Target, a DUF2007 domain-containing protein from Bacteroidota: MENDWKRIKIFTNAIEAEIVKQMLEENGIPAVVLNKQDSSYLFGKIELYVNENAIEIAERLIEEAEGDR

Starting binder, a nanobody of 124 residues: QVQLQESGGGLVQAGGSLRLSCAASGRTIRGYNMGWFRQAPGKEREFVAAIYSSNGNTYDADSVKGRFAISRDNAKNTVYLQMNSLKPEDTAVYYCAAILSDLPLRDADDVRYWGQGTQVTVSS

Backbone model:
């Protein structure tokens, strides 16, 4: 039923991506970080995924966290 | 949901100017990387310009560099594309685009939200 994972944000910093993932999980939203960066050259993307049914809630939480300050 | 609606397209003679607007609703665009893409008949949707959310830096496709300028007004929740020195090859449907990303918006496959498009036609 809800097997579709959707990418909602792209990061360049793996630590920031893990912090956001942890924040989402603390709010009850399962999240997955896919690190597609080549560690030798730091090229590529770090992608954050959530289930399709959680996109609106997740994006709101991310915007609120980033909009403070 | 972010909803994007373009306006300002139309018919213009070569050498002319147009200003496209992209009004966003549903959520503030303050945190989103915003951009413009275009699609000519029979071609793939291609990158035109983007504006980075965190520092306002802009990125332009080589084909429009020096002629087009993207800007944003977060208070009006609107993104603009100023198009000068228009050429017939600029004829296309122009789409507003948005994503949450630390990278500049350049790849159409990265886009999360698309507008409906506005037609720009440049005649000789």
């Amino acid at each position: 039923m809800e097997n579709d994972w959707k990418r909602i944000k792209i990061f360049t910093n793996a630590i920031e991506a893990e912090i956001v993932k942890q924040m989402l999980e603390e709010n009850g939203i399962p999240a997955v970080v896919l690190n597609k960066q080549d560690s030798s050259y730091l090229f590529g993307k770090i992608e954050l995924y959530v289930n399709e049914n959680a996109i609106e809630i997740a994006e709101r939480l991310i915007e609120e966290a980033e909009g403070d300050r | 949901q972010v909803q994007l609606q373009e306006s300002g397209g139309g018919l213009v003679q070569a050498g002319g100017s147009l200003r496209l607007s992209c009004a966003a609703s549903g959520r503030t665009i303050r945190g989103y990387n915003m951009g413009w893409f275009r699609q000519a008949p029979g071609k793939e949707r291609e990158f035109v310009a983007a504006i980075y959310s965190s520092n306002g830096n802009t990125y332009d496709a080589d084909s429009v560099k020096g002629r087009f300028a993207i800007s944003r007004d977060n208070a009006k929740n609107t993104v603009y594309l100023q198009m000068n020195s228009l050429k017939p090859e600029d004829t296309a449907v122009y789409y507003c685009a948005a994503i949450l990303s630390d990278l500049p918006l350049r790849d159409a496959d990265d886009v999360r939200y698309w507008g409906q498009g506005t037609q720009v036609t440049v005649s000789s």

The site combined a target strand, Arg7 to Phe11, with nearby Thr12 and Lys45 and an acidic helix bearing Glu56, Glu59 and Glu63. The binder's CDR3 loop lay along the strand, while its CDR1 and N-terminus met the helix. Numbering is sequential along each chain and follows no antibody scheme. All structures and binding verdicts here were computed, and none was measured. Each step altered the incumbent, the best binder so far, and was compared with it.

The first step was p.Leu100Met. The CDR3 leucine rested against target Lys9 and Glu59 and shared a backbone hydrogen bond with Ile10. The variant scored above the start and became the incumbent. Methionine kept those contacts and added target Ile62, while binder Tyr32 settled against Glu59. A longer, flexible side chain probably reached the helix more easily.

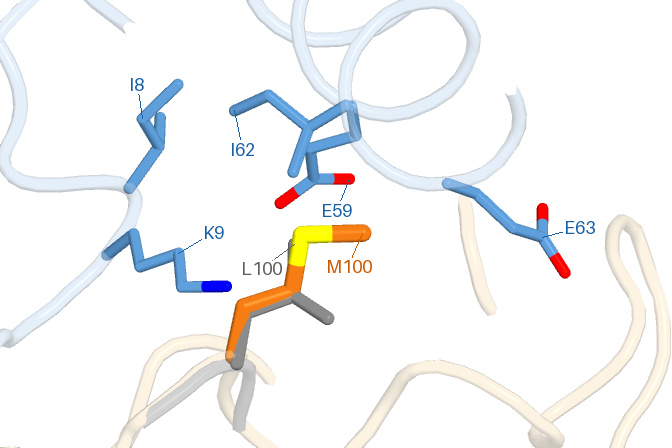
Substitution p.Leu100Met near target Lys9, Glu59 and Ile62, with the old side chain gray, the new one orange and target residues blue. Dashes in these pictures mark polar contacts in a single prediction; the description keeps to bonds found in a majority of the models.

Next came p.Thr28Arg + p.Arg112Ile. Thr28 in CDR1 grazed target Glu63, and Arg112 in CDR3 brushed Arg7, Ile55 and Glu59. The pair ranked lower. Arg28 made no salt bridge and Ile112 gained contact with target Ile8, which left the decline unexplained.

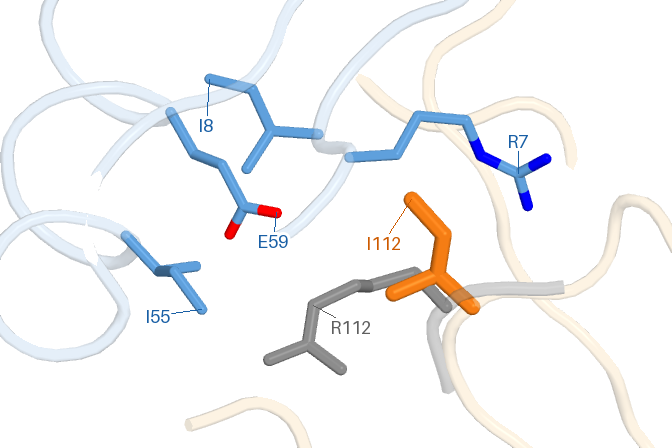
Substitution p.Arg112Ile with target Arg7, Ile8, Ile55 and Glu59.

The substitution p.Arg27His replaced a CDR1 arginine that formed a salt bridge with target Glu63 and leaned on the like-charged Arg60. It was predicted to be severely damaging, and the model found no reliable binding arrangement. Shorter and mostly neutral, histidine probably could not sustain the bridge.

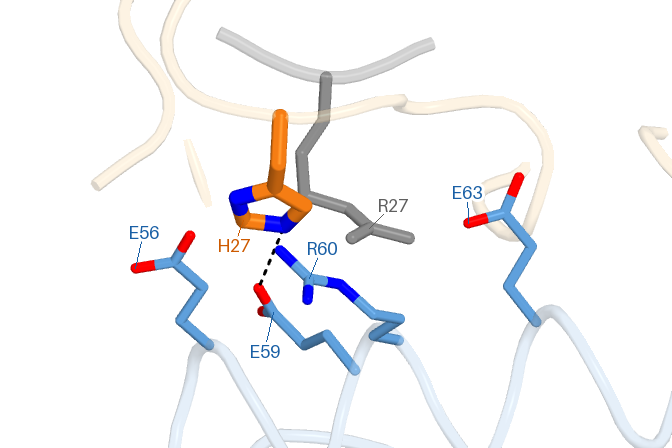
Substitution p.Arg27His with target Glu59, Arg60 and Glu63.

In p.Ile99Val + p.Asp110Pro, both CDR3 residues had contacted target Ile10, and Asp110 also formed salt bridges with Arg7 and Lys45. The variant scored far below the incumbent and could not be placed with confidence. Losing the charge was a plausible cause, though proline's rigidity or valine's smaller size may have contributed.

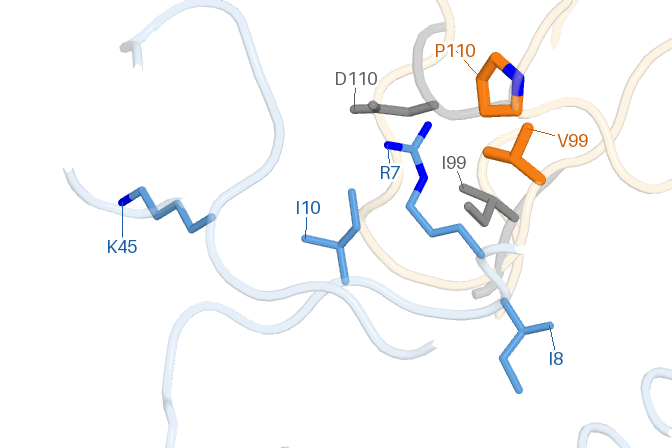
Substitutions p.Ile99Val and p.Asp110Pro with target Arg7, Ile10 and Lys45.

The following step, p.Met100Trp + p.Ala108Pro, changed the methionine lying against target Lys9, Glu59 and Ile62 and a CDR3 alanine with no lasting target contact. By the model, the result was much less likely to bind, and its position was uncertain. The bulky indole may have crowded the space between strand and helix, but proline could also have disturbed the loop.

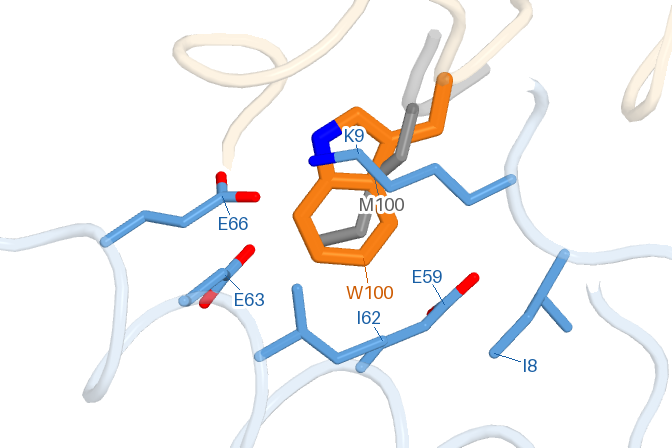
Substitution p.Met100Trp with target Lys9, Glu59 and Ile62.

With p.Asp109Tyr + p.Arg112Phe, aromatic rings replaced a CDR3 aspartate that made a backbone hydrogen bond to target Arg7 and the arginine that skimmed Arg7, Ile55 and Glu59. The design ranked far lower, with no dependable complex. Either ring might have upset the loop's fit along the strand.

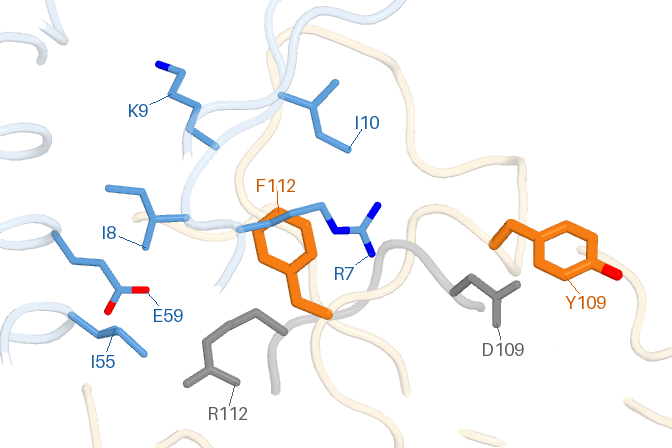
Substitutions p.Asp109Tyr and p.Arg112Phe with target Arg7, Ile8 and Ile55.

In CDR1, p.Arg30Ser + p.Gly31His exchanged an arginine salt-bridged to target Glu63 and a glycine that scarcely reached it. The pair was predicted to be advantageous and was carried forward. Ser30 only grazed target Arg69, but His31 nestled against Glu63, Glu66 and Arg69 and hydrogen-bonded to Glu66 and the Gly67 backbone. A polar ring seemed well suited to the helix end, although neither substitution was tested alone.

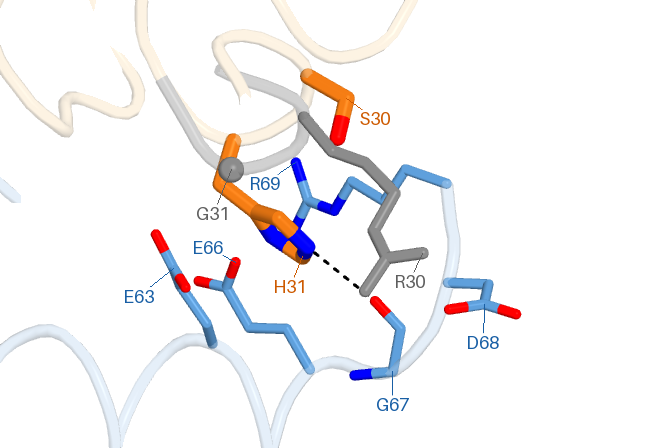
Substitutions p.Arg30Ser and p.Gly31His with target Glu63, Glu66, Gly67 and Arg69.

Then came p.Tyr32Phe + p.Ile99Pro. The CDR1 tyrosine lay against target Glu59 and hydrogen-bonded to it, while Ile99 met Ile10. The variant scored far below the incumbent and lacked a credible pose. Phenylalanine has no hydroxyl to offer Glu59, and proline restricts the backbone, so either could have been responsible.

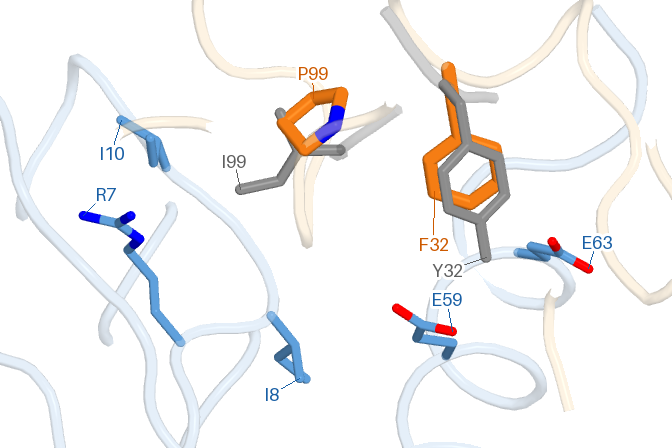
Substitutions p.Tyr32Phe and p.Ile99Pro, laid onto the incumbent's pose, with target Ile10 and Glu59.

The single substitution p.Arg112Leu removed glancing contacts with target Lys6, Arg7, Ile55 and Glu59. It ranked much lower. Leu112 fitted against target Arg7 and Ile8, and binder Ser101 gained a hydrogen bond to the Ile10 backbone. However, binder Tyr32 lost its packing against Glu59, and Met100 drew away from Glu59 and Glu63. In this setting, gains on the strand apparently came at the helix's expense.

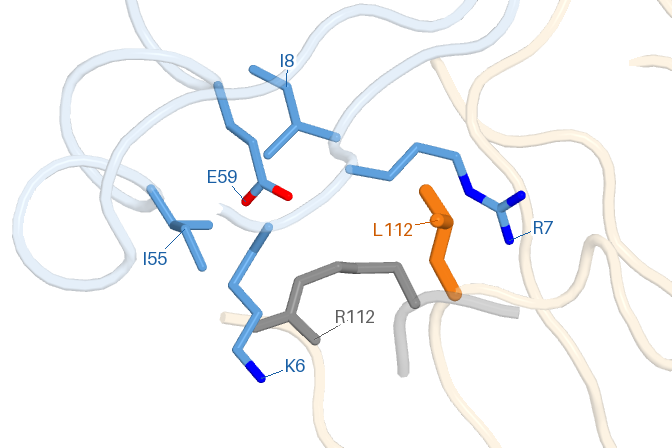
Substitution p.Arg112Leu with target Arg7, Ile8, Ile55 and Glu59.

The step p.Arg27Glu + p.Ser101Thr altered the arginine that bridged to target Glu63, touched Arg60 and hydrogen-bonded to the Glu56 backbone, along with a CDR3 serine lightly touching Lys9 and Ile10. Predicted binding became far less likely, with no trustworthy placement. Charge reversal beside an acidic helix was the probable cause, consistent with the histidine result, though threonine's share was unknown.

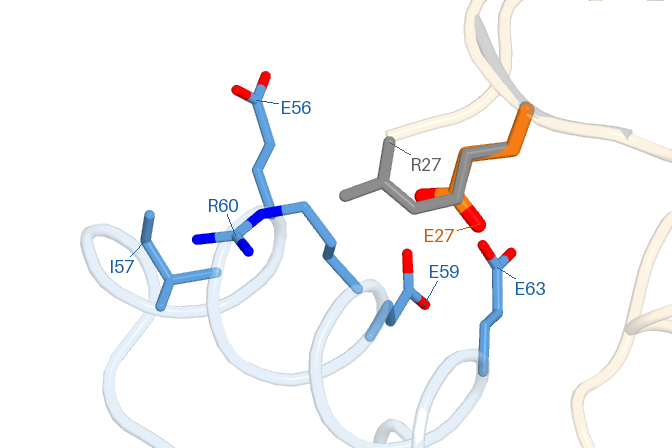
Substitution p.Arg27Glu, laid onto the incumbent's pose, with target Glu56, Arg60 and Glu63.

In p.Met100Arg + p.Asp102Glu, both CDR3 residues had shared backbone hydrogen bonds with target Ile10. Met100 also met Lys9, Glu59, Ile62 and Glu63, while Asp102 touched Phe11, bonded to the Thr12 backbone and sat near the like-charged Glu16. The pair was predicted to be highly damaging, and no convincing complex emerged. Arginine may have been ill suited beside Lys9 and Ile62, and glutamate preserved the possible repulsion.

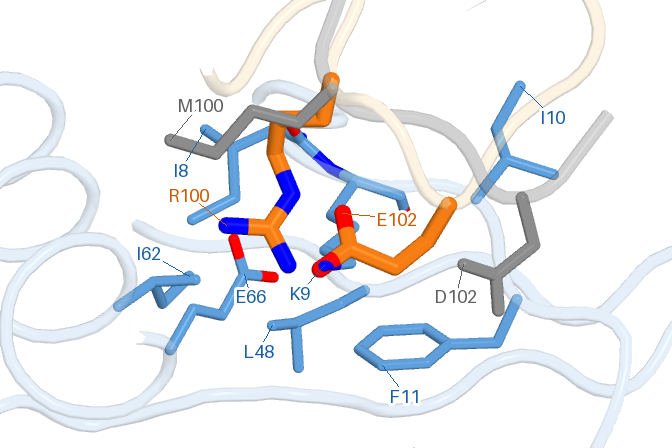
Substitutions p.Met100Arg and p.Asp102Glu, laid onto the incumbent's pose, with target Lys9, Ile10, Phe11 and Ile62.

The combination p.Met100Arg + p.Arg112Leu replaced the same methionine between strand and helix and the arginine loosely touching target Lys6, Arg7, Ile55 and Glu59. It scored far lower and could not be docked reliably. Leu112 alone had been costly but had kept a pose, so the further disruption probably came from Arg100.

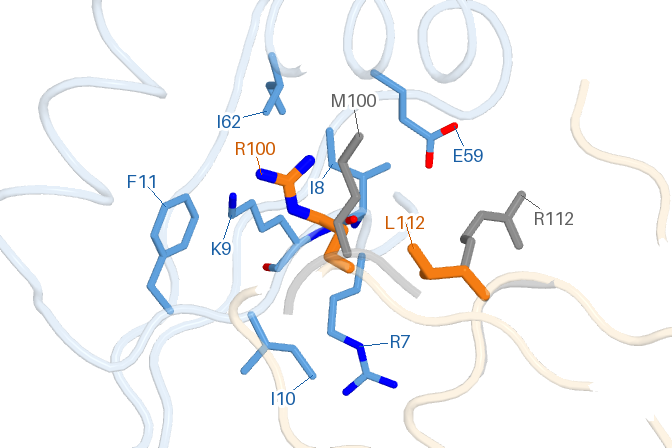
Substitutions p.Met100Arg and p.Arg112Leu, laid onto the incumbent's pose, with target Arg7, Lys9 and Ile62.

With p.Ser101Met, a long side chain replaced the serine that just reached target Lys9 and Ile10. The model judged the variant much less likely to bind and left its placement unresolved. Together with the threonine variant, this suggested little room beside the strand.

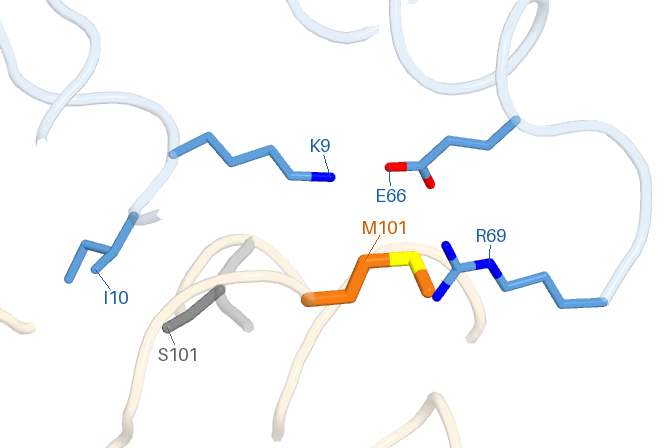
Substitution p.Ser101Met, laid onto the incumbent's pose, with target Lys9 and Ile10.

The next pairing was p.Ile99Leu + p.Arg112Leu. Ile99 rested on target Ile10, and Arg112 still brushed Lys6, Arg7, Ile55 and Glu59. This variant ranked higher and became the incumbent. Leu99 kept the Ile10 contact, and Leu112 lay against target Arg7 and Ile8. Binder Ser101 bonded to the Ile10 backbone, and binder Gln1 gained contact with Ile55 and a backbone hydrogen bond to Glu59. Binder Tyr32 lost packing against Glu59, as did Met100 against Glu59 and Ile62. Since Leu112 alone had scored far lower, Leu99 made the difference in that background, perhaps by letting the loop settle differently. Its effect without Leu112 was untested.

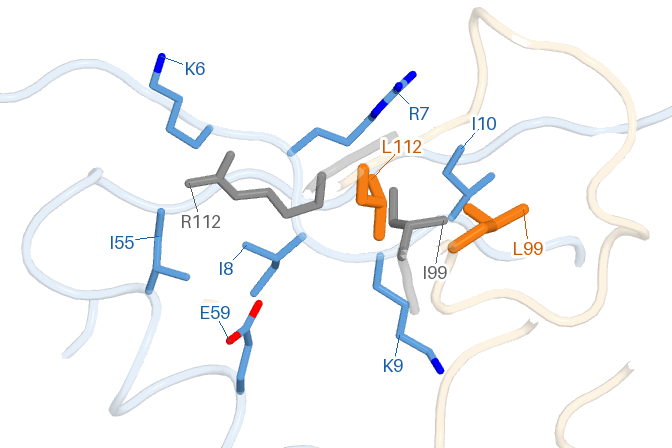
Substitutions p.Ile99Leu and p.Arg112Leu with target Arg7, Ile8 and Ile10.

The substitution p.Leu112Val shortened the side chain lying against target Arg7 and Ile8. It was predicted to be strongly damaging. Valine hardly reached Arg7, binder Val111 lost its backbone hydrogen bond to that residue, and binder Gln1 lost Ile55 and Glu59. Gains at binder Met100 and Asp102 apparently did not compensate for the shorter reach.

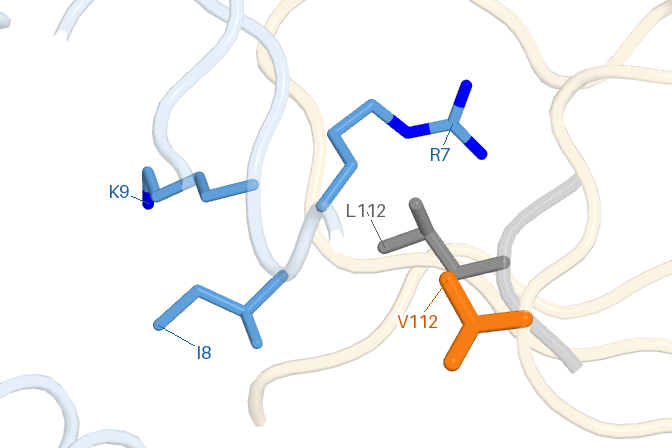
Substitution p.Leu112Val with target Arg7 and Ile8.

In p.Asp102Glu + p.Tyr113Lys, the aspartate had sat near target Glu16, and the CDR3 tyrosine had hydrogen-bonded to Glu59. The pair scored far below the incumbent. Glu102 bonded to target Thr12 but remained near Glu16, while Lys113 made only slight contact with Glu59. Binder Gln1 and Tyr32 also lost their bonds to Glu59, so the collapse of that network was a likely cause.

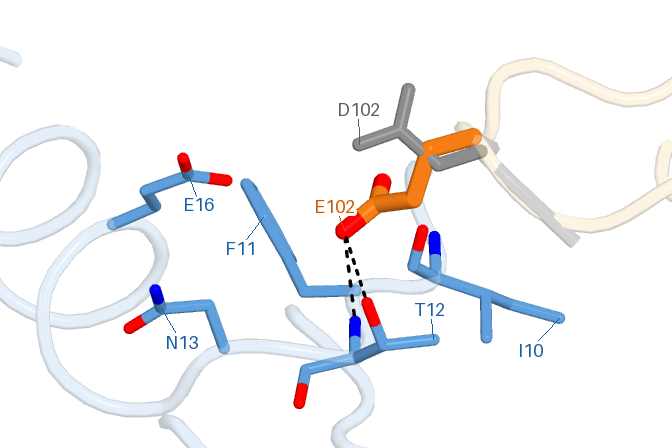
Substitution p.Asp102Glu with target Thr12 and Glu16.

The step p.Ala108Pro + p.Leu112His changed the alanine that stood clear of the target and the leucine on target Arg7 and Ile8. It ranked far lower. Pro108 stayed clear, while His112 touched both target residues and hydrogen-bonded to their backbone. Despite other gains, binder Gln1 lost Ile55 and Glu59 and binder Arg27 lost Arg60, suggesting an unfavorable shift along the helix.

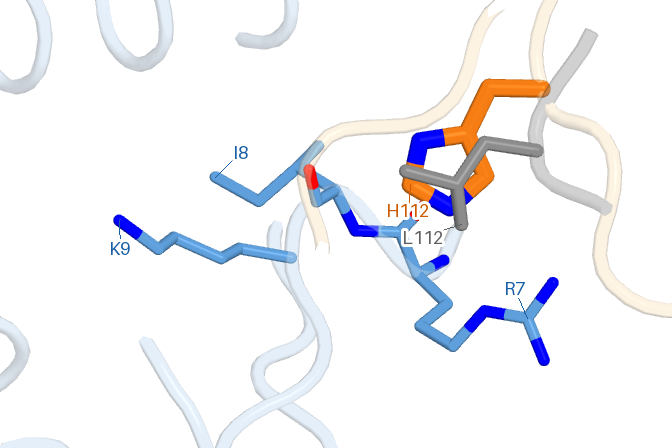
Substitution p.Leu112His with target Arg7 and Ile8.

With p.Asn55Asp + p.Leu112Gln, a CDR2 asparagine without persistent target contact changed alongside the leucine on target Arg7 and Ile8. By the model, binding was far less likely. Asp55 remained out of contact. Gln112 touched target Ile8 and bonded to the backbone of Arg7 and Ile8, and binder Arg27 gained a salt bridge to Glu59. Backbone bonds from binder Gln1 to Glu59 and Val111 to Arg7 disappeared, so the new polar contacts may have been a poor trade.

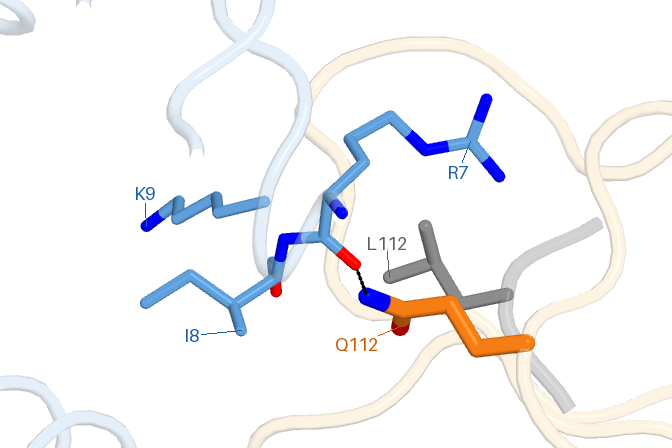
Substitution p.Leu112Gln with target Arg7 and Ile8.

In p.Ser30Arg + p.Leu112Ile, the serine had grazed target Arg69 and the leucine had contacted Arg7 and Ile8. The variant scored far lower. Ile112 kept both contacts and Arg30 formed a salt bridge with target Asp68, but binder His31 and Ser53 lost hold of Arg69. Arginine may have displaced that like-charged neighbor, although isoleucine's branching could also have mattered.

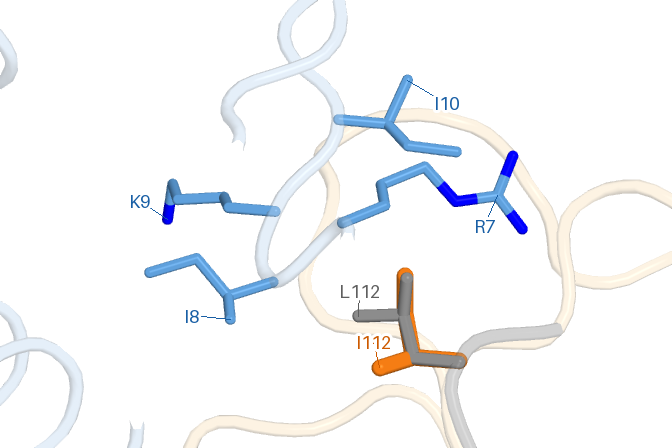
Substitution p.Leu112Ile with target Arg7, Ile8 and Ile10.

The best design carried p.Arg30Ser + p.Gly31His + p.Ile99Leu + p.Leu100Met + p.Arg112Leu. It ranked far above the start, and its interface was predicted with confidence.

Final binder: QVQLQESGGGLVQAGGSLRLSCAASGRTISHYNMGWFRQAPGKEREFVAAIYSSNGNTYDADSVKGRFAISRDNAKNTVYLQMNSLKPEDTAVYYCAALMSDLPLRDADDVLYWGQGTQVTVSS

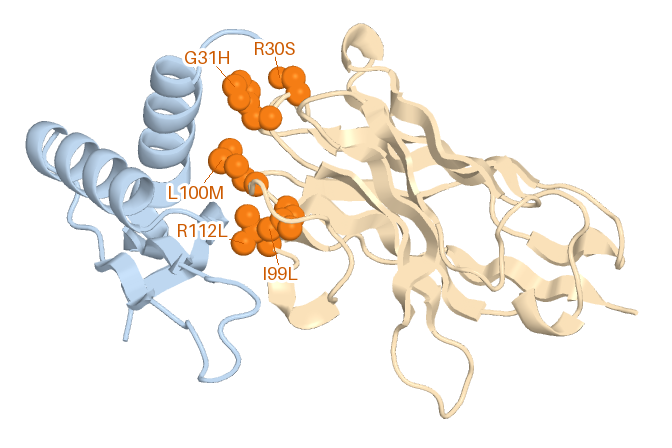
The final complex, with the target pale blue, the binder pale orange and side chains differing from the start shown as orange spheres.

Along the target strand, the predictions favored backbone hydrogen bonds to Arg7 and Ile10, supported by flexible, nonpolar methionine at binder position 100, small serine at 101, and leucines at 99 and 112 taken together. Binder Asp107 and Asp110 supplied negative charge for target Lys45. On the acidic helix, the predictions favored binder Arg27 for Glu63, tyrosines at 32 and 113 for Glu59, and Ser30 with His31 at the helix end.

They disfavored losing the positive charge at binder position 27, enlarging 101, and introducing Leu112 without Leu99. Variants with tryptophan or arginine at 100, shorter, β-branched or polar replacements for Leu112, or new prolines in CDR3 also ranked far lower, though most carried a second substitution. Added contacts often failed to help when the modelled hold on Arg7, Glu59 or Arg69 loosened elsewhere.